# A nanobody on the helical face of a DUF1987 domain protein

## The surface under the nanobody

The target was a DUF1987 domain-containing protein from Bacteroidota. The nanobody covered a face built from helical residues, where greasy side chains sat among charged ones. Such a surface asks two things of a binder: nonpolar groups to cover the greasy parts, and polar or charged groups that suit their neighbors.

Target sequence: MMDNIIISPNKSTFGIHFNFEKGLLEFSGTSYPDNAADFFEPLCDWVKKLIVNSKKGITVNFKINYFNTSSSKYIFLILELLSTYYKTNSNLVINWYFFDGEEDMLEAWKEIVDELSLPYNIILQ

Starting nanobody sequence: QVQLQESGGGLVQAGGSLRLSCAASGNIVSRGAMGWYRQAPGKEREFVAAILRYGITVYADSVKGRFTISRDNAKNTVYLQMNSLKPEDTAVYYCASGINNYWGQGTQVTVSS

This is the structural model for those sequences.
Amino acid sequence: MMDNIIISPNKSTFGIHFNFEKGLLEFSGTSYPDNAADFFEPLCDWVKKLIVNSKKGITVNFKINYFNTSSSKYIFLILELLSTYYKTNSNLVINWYFFDGEEDMLEAWKEIVDELSLPYNIILQ
Amino acid sequence: QVQLQESGGGLVQAGGSLRLSCAASGNIVSRGAMGWYRQAPGKEREFVAAILRYGITVYADSVKGRFTISRDNAKNTVYLQMNSLKPEDTAVYYCASGINNYWGQGTQVTVSS
């Protein structure tokens, strides 16, 4: 069984709540880490295991205020992994929690999910 | 519109090897994920392997260590090297793109015992 990941948000890195039994991927807060690879690569490895092993469905919650260019690369990577899952598993729910004044971040994120042909919901806060 | 064409399938003895190729008619292979999927008779299509935009690879547990996905961006082609083949690897193998969700027509792989 895979261990869950729980990382508290801080000023420069996302809060993370990954739960295998629930099929939950949750991102919160702000990301502009000095070393994006060190932060994101373990998360990507966890998601790889999830998409290969999960048959219960996956829910992804983006409660994000800001992400920089280096973080955007890893958000794309994680969404790419989810797109490979989606090709054979229709039970995928992707939510973006929109906070007023964050139009630019939403548009950047939408460009990624649209390119990957992934379904998503915008949840107004 | 991009077309994906698989090749390299065939009949092979258990323990043998095959190399599948997937040629794309457009510049899609370097731009996003490319993957291999397979479908055995009477079964649902299942994931085999993927190579992501920046070179990260993912494998189904049943093929890890035996199959290797790779690509050649200059040739707009993705490959699946299949070693130590087993009868349970018998299926139609499909190439697919993550960008714009294109699928190939499939190539038959048959592994005899």

Residues are numbered sequentially along each chain, so nanobody positions may differ from standard antibody schemes.

On the target, the covered face included Lys48, Ile51 and Val52 from one stretch of the chain, Phe76 through Thr88 from another, and Glu115 and Leu116 near the end. In the starting nanobody, Leu52 of CDR2 rested on target Leu77, Glu80 and Leu81. Framework Tyr37 hydrogen-bonded to the backbone of target Thr84, while CDR3 gathered around target Lys87.

Structures and outcomes alike were computed, not measured: each verdict below reflects a predicted interface, and whether any of these nanobodies really binds is unknown. Each variant was compared with the template, meaning the best design so far, which changed only when a variant surpassed it.

## CDR3 beside Lys87

The first variant, N101Q, was predicted to bind worse than the template, which stayed unchanged. In the template, Asn101 of the nanobody's CDR3 hydrogen-bonded to target Lys87. Glutamine carries the same amide group on a longer side chain, but the model could not place it reliably. The added length may have disturbed a close fit, although the contacts could not confirm this.

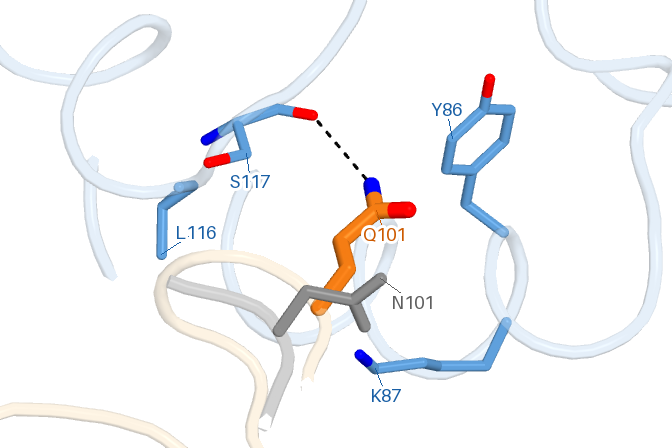
Close-up of N101Q, with the old side chain in gray, the new one in orange, and target residues Tyr86, Lys87, Leu116 and Ser117 in blue. Each close-up shows one of several predicted models, with close polar atoms joined by dashes; the discussion ignores those that don't recur across predictions.

## Position 52 over Leu77, Glu80 and Leu81

The variant L52D + G98S paired a CDR2 substitution with one in CDR3. Computed binding went down, and the template was kept. Leu52 had covered target Leu77, Glu80 and Leu81; Asp52 instead brought a negative charge close to the negative Glu80, a likely source of repulsion. Gly98 had made only slight contact with the target, and so did Ser98. Elsewhere, the backbone of Asn100 gained a hydrogen bond to Lys87, but those from the Arg53 backbone to Glu80 and from Asn101 to Lys87 disappeared, as did the contact between Ile99 and Glu115. The two substitutions were not separated, so neither can be blamed alone.

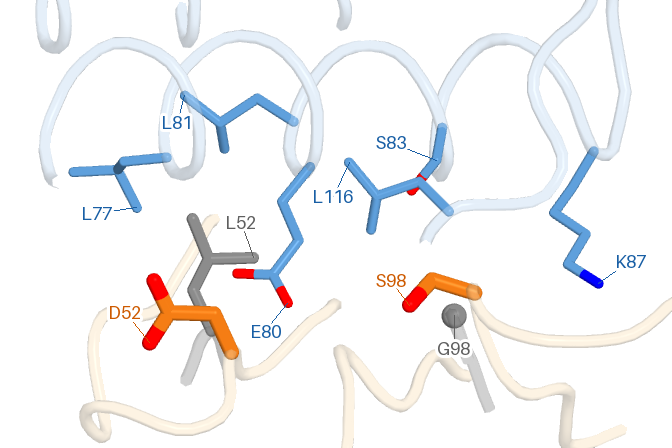
Close-up of L52D + G98S, with target residues Leu77, Glu80, Leu81, Ser83, Lys87 and Leu116.

At the same CDR2 position, L52W was predicted to bind far worse, and the template again stood. Tryptophan is nonpolar enough for a greasy surface, but it is much bulkier than leucine. The model found no dependable position for it against the target. A plausible reading is that the space filled by Leu52 could not take the larger ring system.

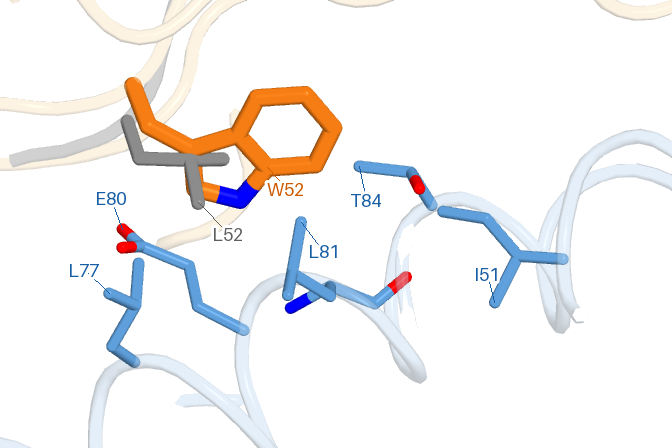
Close-up of L52W, with target residues Ile51, Leu77, Glu80, Leu81 and Thr84.

## CDR1 and CDR2 near Phe76

The next variant, R31M + R53L, joined a CDR1 substitution to one in CDR2. It was predicted to bind better, and both changes were carried into the template. Arg31 had only grazed target Phe76 and Glu115, and Met31 made no lasting contact. Arg53 had rested on Phe76 while its backbone hydrogen-bonded to Glu80; Leu53 kept that backbone bond but not the recorded contact with Phe76. These contacts did not explain the gain, nor did they show how the two substitutions shared it.

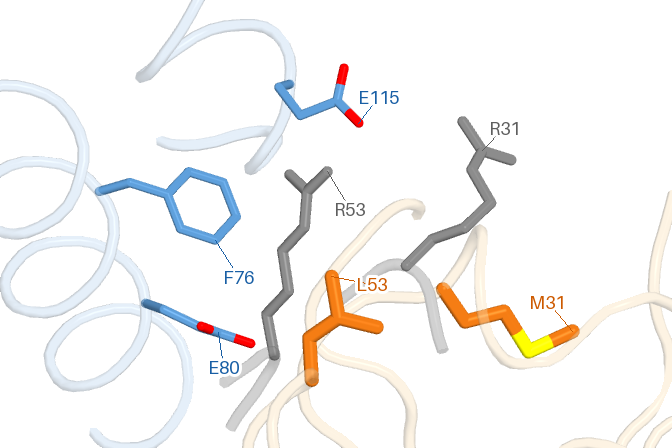
Close-up of R53L + R31M, with target residues Phe76, Glu80 and Glu115.

With Met31 retained, L53R put the original arginine back at position 53. Computed binding went down sharply, and Leu53 remained in the template. The model offered no trustworthy placement for Arg53, whose backbone bond to target Glu80 could no longer be counted on. Opposite charges might have been expected to favor arginine near Glu80, so the contacts left this large loss unexplained. The result did support leucine over arginine here when Met31 was present.

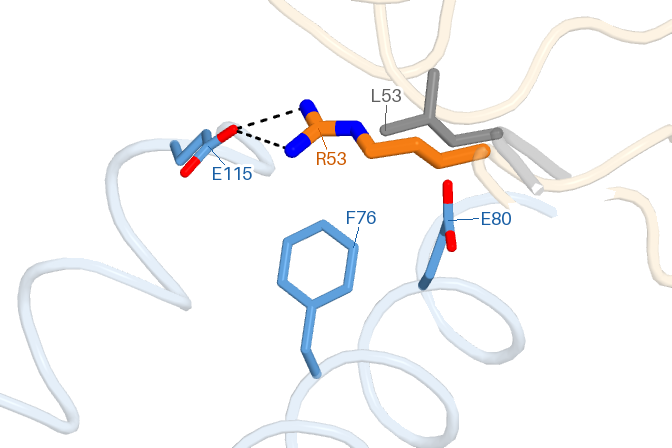
Close-up of L53R, with target residues Phe76, Glu80 and Glu115.

For L53V, computed binding was about the same, so the template did not change. Val53 rested on target Phe76 and Glu80 and preserved the backbone hydrogen bond to Glu80. Nearby, Tyr54 gained contact with Phe76, whereas the Ala33 backbone lost its own hydrogen bond to Glu80. Valine is smaller than leucine but also nonpolar, which may be why the exchange cost so little.

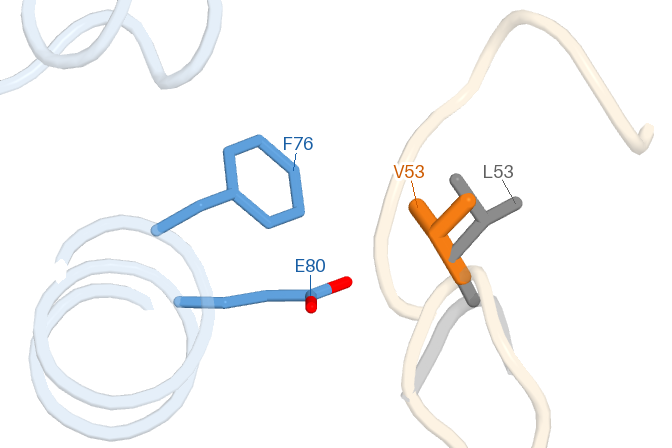
Close-up of L53V, with target residues Phe76 and Glu80.

The variant L53E + Y102V changed CDR2 and CDR3 together, and was predicted to bind far worse. Neither change was kept. Glu53 lay against target Phe76 and its backbone still bonded to Glu80, but its side chain placed a second negative charge near that glutamate. Repulsion probably contributed. Tyr102 had touched Lys87 only lightly, and Val102 had no stable contact. Tyr54 gained contact with Lys73. Because the substitutions came together, the size of the loss cannot be assigned to Glu53 alone.

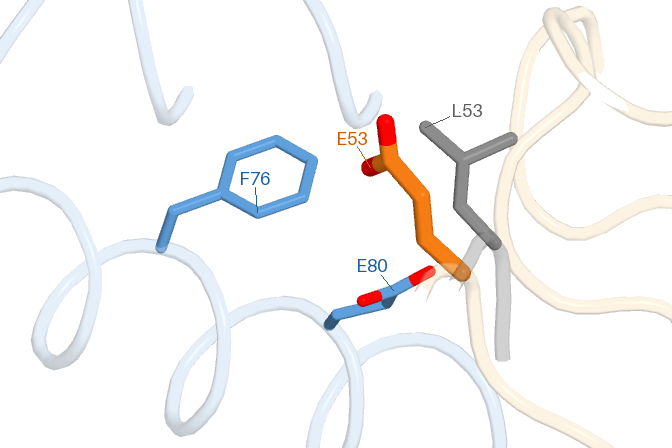
Close-up of L53E, with target residues Phe76 and Glu80.

## More of CDR2 and the CDR3 loop

In V58L + G98W, both substitutions enlarged a side chain, one in CDR2 and one in CDR3. Computed binding fell sharply, leaving the template as it was. Val58 had rested on target Lys48 and Ile51, while Gly98 had brushed Ser83 and Leu116. Neither replacement could be positioned with confidence. Added bulk may have been hard to accommodate, but the pair did not reveal which position was responsible.

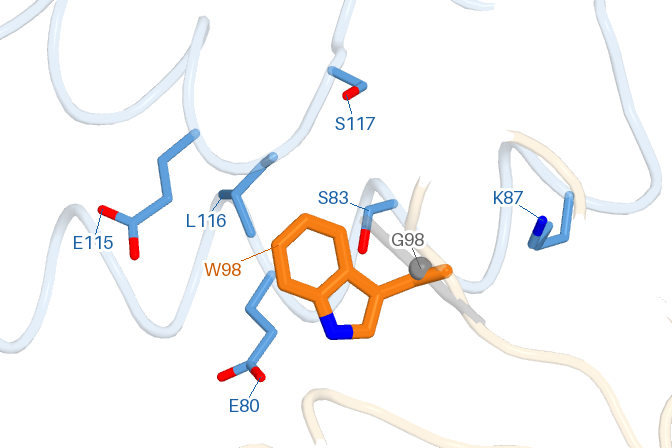
Close-up of G98W, with target residues Glu80, Ser83, Lys87, Glu115, Leu116 and Ser117.

The variant Y59L + N101E was predicted to bind worse, and the template kept Tyr59 and Asn101. At position 59 in CDR2, both tyrosine and leucine made only slight contact with target Val52. In CDR3, Asn101 had hydrogen-bonded to Lys87; Glu101 merely grazed it, with no salt bridge despite the opposite charges. Losing that bond may have contributed, though the two substitutions were not tested apart.

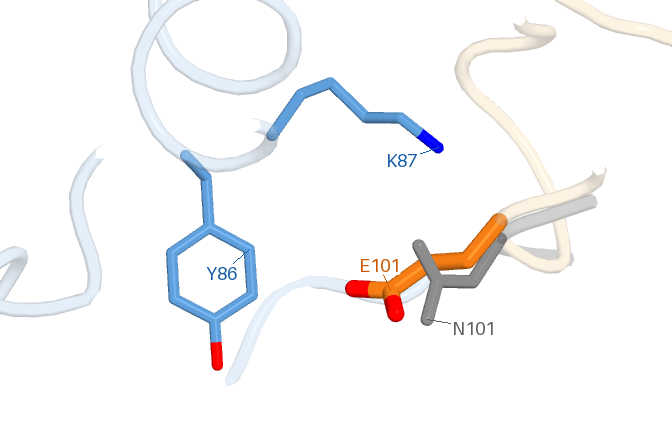
Close-up of N101E, with target residues Tyr86 and Lys87.

With I99S + N101L, two CDR3 positions changed and computed binding stayed about level. The template therefore remained in place. Ile99 had rested on target Glu115, whereas the backbone of Ser99 hydrogen-bonded to Ser117. Leu101 lost Asn101's bond to Lys87 and only skimmed Tyr86 and Lys87, but the Asn100 backbone gained a bond to Lys87. These exchanges may have offset one another, so the Asn101 bond did not appear indispensable.

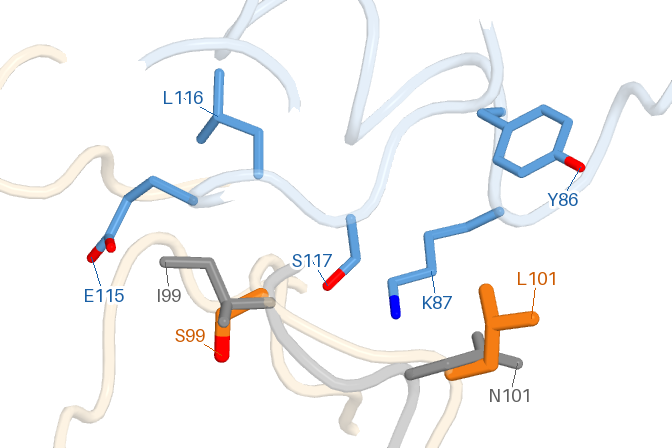
Close-up of I99S + N101L, with target residues Tyr86, Lys87, Glu115, Leu116 and Ser117.

## Position 33 in CDR1

A33W was predicted to bind far better than the template, and Trp33 was carried forward. Ala33 had touched target Glu80 and hydrogen-bonded to it through its backbone. Trp33 gave up that backbone bond but spread over Glu80, Ser83, Thr84 and Lys87, and hydrogen-bonded to Ser83. Leu53 now rested on Phe76, framework Trp103 met Thr88, and the Asn100 backbone bonded to Lys87. Ala50's contact with Thr84 and Asn101's bond to Lys87 were lost. The larger aromatic surface probably accounted for much of the gain.

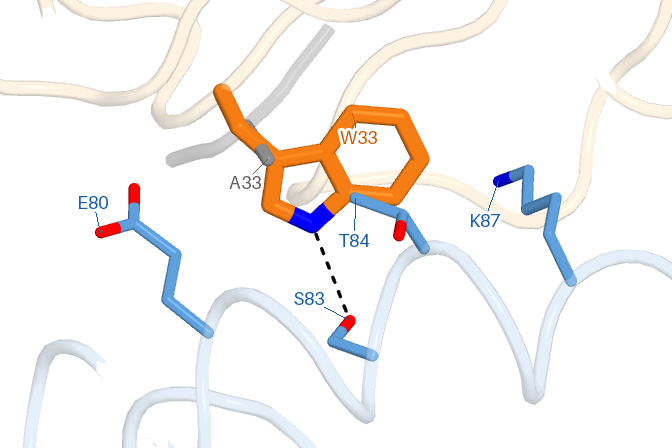
Close-up of A33W, with target residues Glu80, Ser83, Thr84 and Lys87.

The variant W33K placed a flexible, positively charged side chain at the same CDR1 position. It was predicted to bind far worse, so Trp33 stayed in the template. Lysine has no aromatic ring to replace tryptophan's broad cover over target Glu80, Ser83, Thr84 and Lys87, and the model did not settle on a reliable position for it. Loss of that aromatic surface is a reasonable explanation.

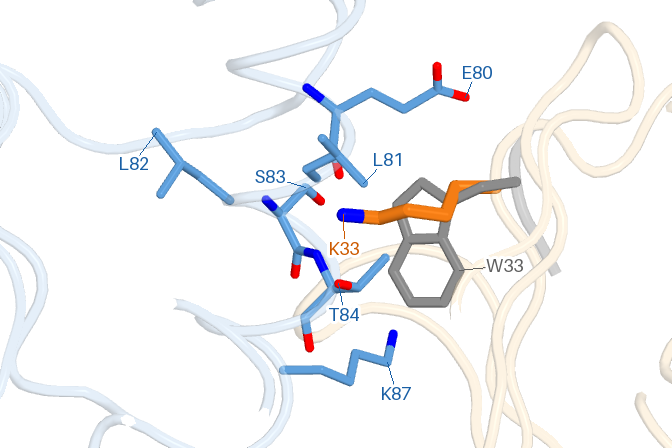
Close-up of W33K laid onto the earlier design's pose, with target residues Glu80, Leu81, Leu82, Ser83, Thr84 and Lys87.

## Position 58 beside Lys48, and CDR3 again

V58Y, a single substitution in CDR2, sent computed binding down sharply. The template kept Val58, which rested on target Lys48. Tyrosine is much larger and carries a polar hydroxyl group, and no convincing placement emerged for it. Bulk was the simplest suspect, this time without a second substitution to confuse the picture.

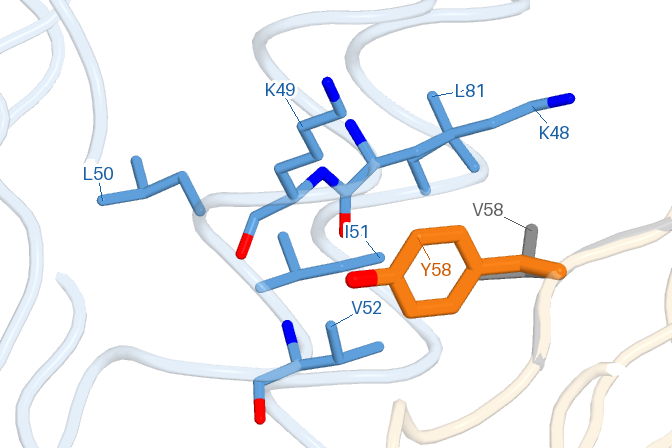
Close-up of V58Y laid onto the earlier design's pose, with target residues Lys48, Lys49, Leu50, Ile51, Val52 and Leu81.

In CDR3, N100K left computed binding about the same, and the template retained Asn100. Asn100 had used its backbone to hydrogen-bond to target Lys87. Lys100 lost that bond and made only light contact with Lys87 and Ser117. Placing one positive side chain near another offered no obvious benefit, yet the prediction showed no clear penalty.

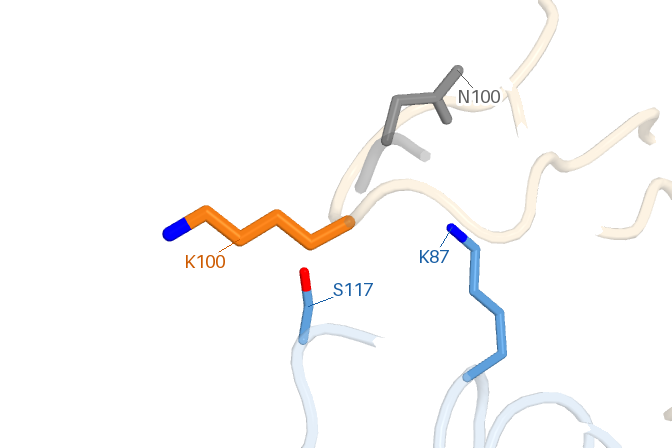
Close-up of N100K, with target residues Lys87 and Ser117.

Returning to CDR2, V58E was predicted to bind far worse, and Val58 was again retained. Glu58 rested on target Ile51 and hydrogen-bonded to Thr84, but lost Val58's contact with Lys48 and formed no salt bridge there. A new hydrogen bond was evidently not enough. Putting a larger, charged side chain where a compact nonpolar one had been may have carried the greater cost.

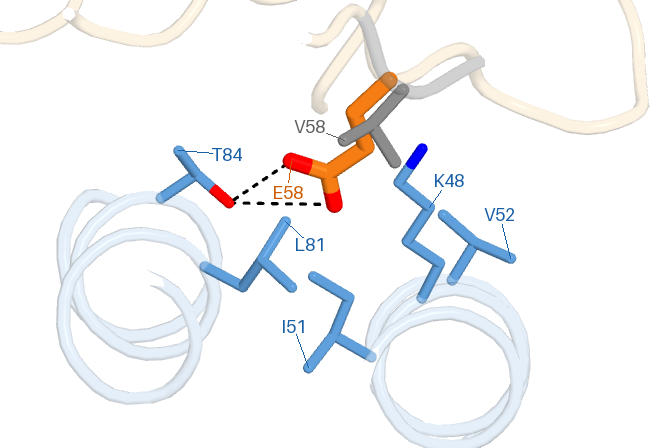
Close-up of V58E, with target residues Lys48, Ile51, Val52, Leu81 and Thr84.

## CDR1 and CDR2 around Glu80

With W33R, computed binding dropped steeply, and Trp33 stayed in the template. Arginine is long and positively charged but lacks an aromatic ring. The model could not place it securely where Trp33 had covered target Glu80, Ser83, Thr84 and Lys87. As with lysine, the missing aromatic surface probably mattered more than any attraction to Glu80.

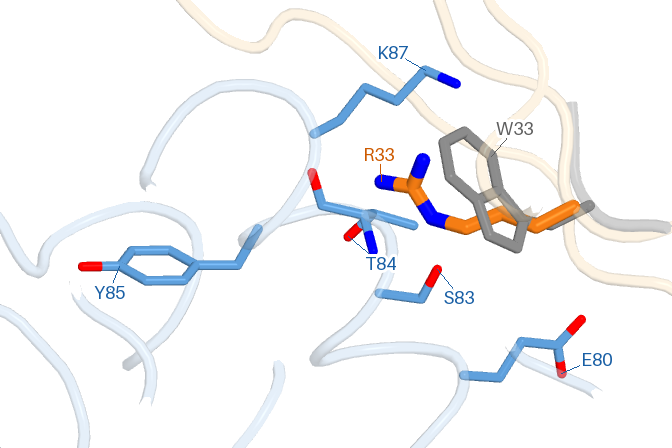
Close-up of W33R laid onto the earlier design's pose, with target residues Glu80, Ser83, Thr84, Tyr85 and Lys87.

L53I produced no clear change in predicted binding, so Leu53 was left in place. Leu53 rested on target Phe76 and hydrogen-bonded to Glu80 through its backbone. Ile53 preserved both interactions and also lay against Glu80. The two side chains are similar in size and equally nonpolar, consistent with the near-even result.

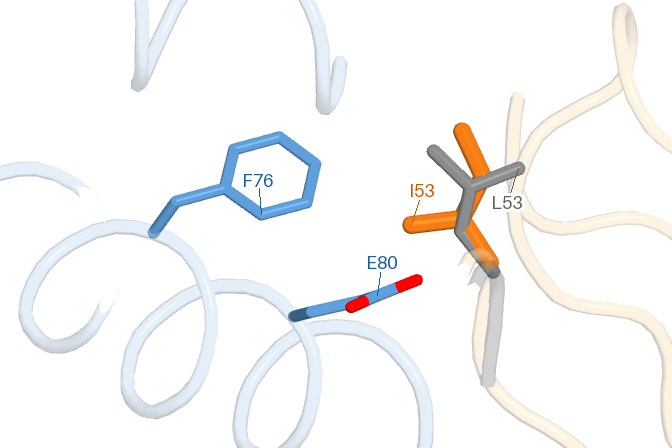
Close-up of L53I, with target residues Phe76 and Glu80.

The variant L52N + Y54L altered two CDR2 positions and was predicted to bind far worse. Neither substitution entered the template. Leu52 had covered target Leu77, Glu80 and Leu81, while Tyr54 had only brushed Phe76. Neither new side chain had a dependable placement. Polar asparagine was probably a poor substitute for leucine beside Leu77 and Leu81, but the contribution of Y54L remained unknown.

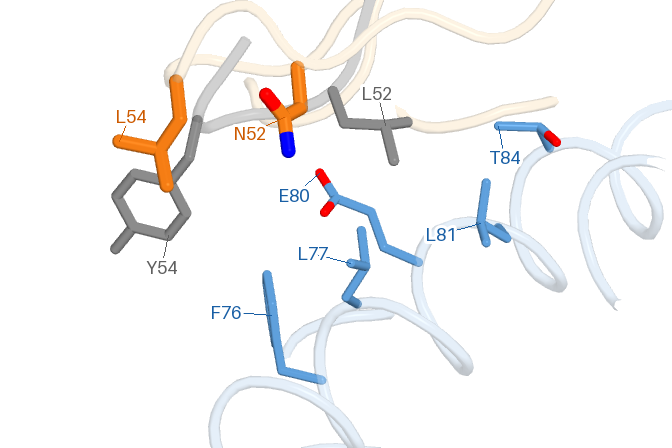
Close-up of L52N + Y54L laid onto the earlier design's pose, with target residues Phe76, Leu77, Glu80, Leu81 and Thr84.

## Position 56 beside Lys48

I56D was predicted to bind better than the template, and Asp56 was adopted. In CDR2, Ile56 had rested on target Leu77. Asp56 gave up that nonpolar contact and formed a salt bridge with Lys48. The pairing of opposite charges probably outweighed what was lost at Leu77.

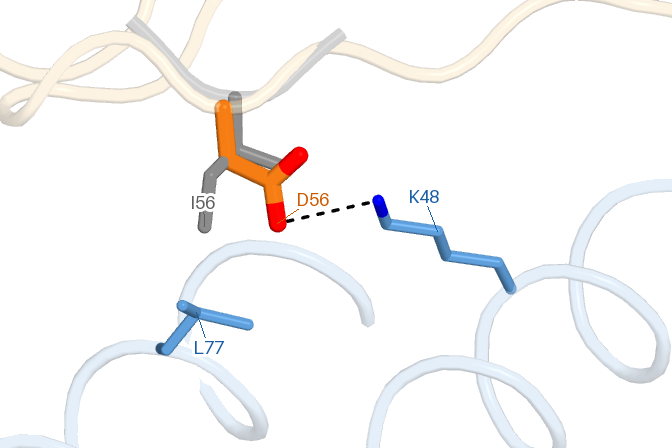
Close-up of I56D, with target residues Lys48 and Leu77.

This last variant was the overall best. It carried R31M + R53L + A33W + I56D and was predicted to bind far better than the starting nanobody.

Final nanobody sequence: QVQLQESGGGLVQAGGSLRLSCAASGNIVSMGWMGWYRQAPGKEREFVAAILLYGDTVYADSVKGRFTISRDNAKNTVYLQMNSLKPEDTAVYYCASGINNYWGQGTQVTVSS

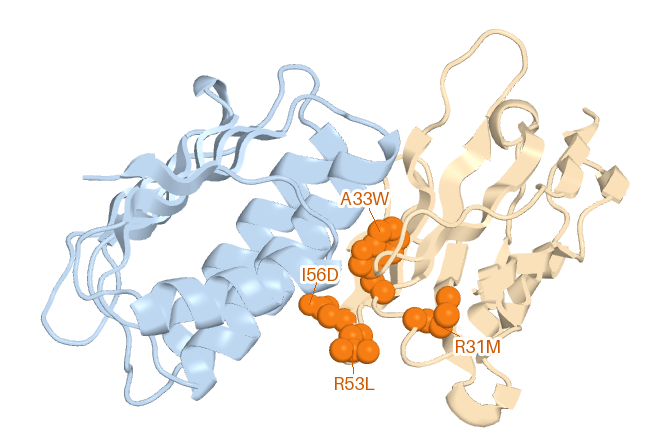
The whole final complex, with the target in pale blue, the binder in pale orange, and side chains that differ from the start shown as orange spheres.

## What this target wants from a binder

The predictions favored a broad aromatic side chain at nanobody position 33, over target Glu80, Ser83, Thr84 and Lys87. Tryptophan far surpassed alanine there, while lysine and arginine fared far worse than tryptophan.

At position 52, they favored keeping leucine against Leu77, Glu80 and Leu81. Tryptophan failed alone; aspartate and asparagine also did poorly, though each was tested with a second substitution. Position 53 suited a medium-sized nonpolar residue near Phe76: leucine, valine and isoleucine were about equal. Arginine was far worse once Met31 was present, and glutamate is best avoided near Glu80, with some doubt because Y102V accompanied it. The separate value of R31M remained unknown.

At position 58, valine was the safest choice beside Lys48. Tyrosine and glutamate each did far worse alone, and leucine did so alongside G98W. Position 56, by contrast, favored a negative charge that could pair with Lys48, so acids helped or hurt according to their immediate neighbors.

CDR3 gave softer guidance. Contact with Lys87 recurred, but the way it was made could vary: N100K was roughly neutral, as was N101L together with I99S. Glutamine at 101 was worse, and glutamate there was worse in combination with Y59L. Overall, the predictions favored aromatic cover at 33, compact nonpolar residues at 52, 53 and 58, and an acid at 56 facing Lys48.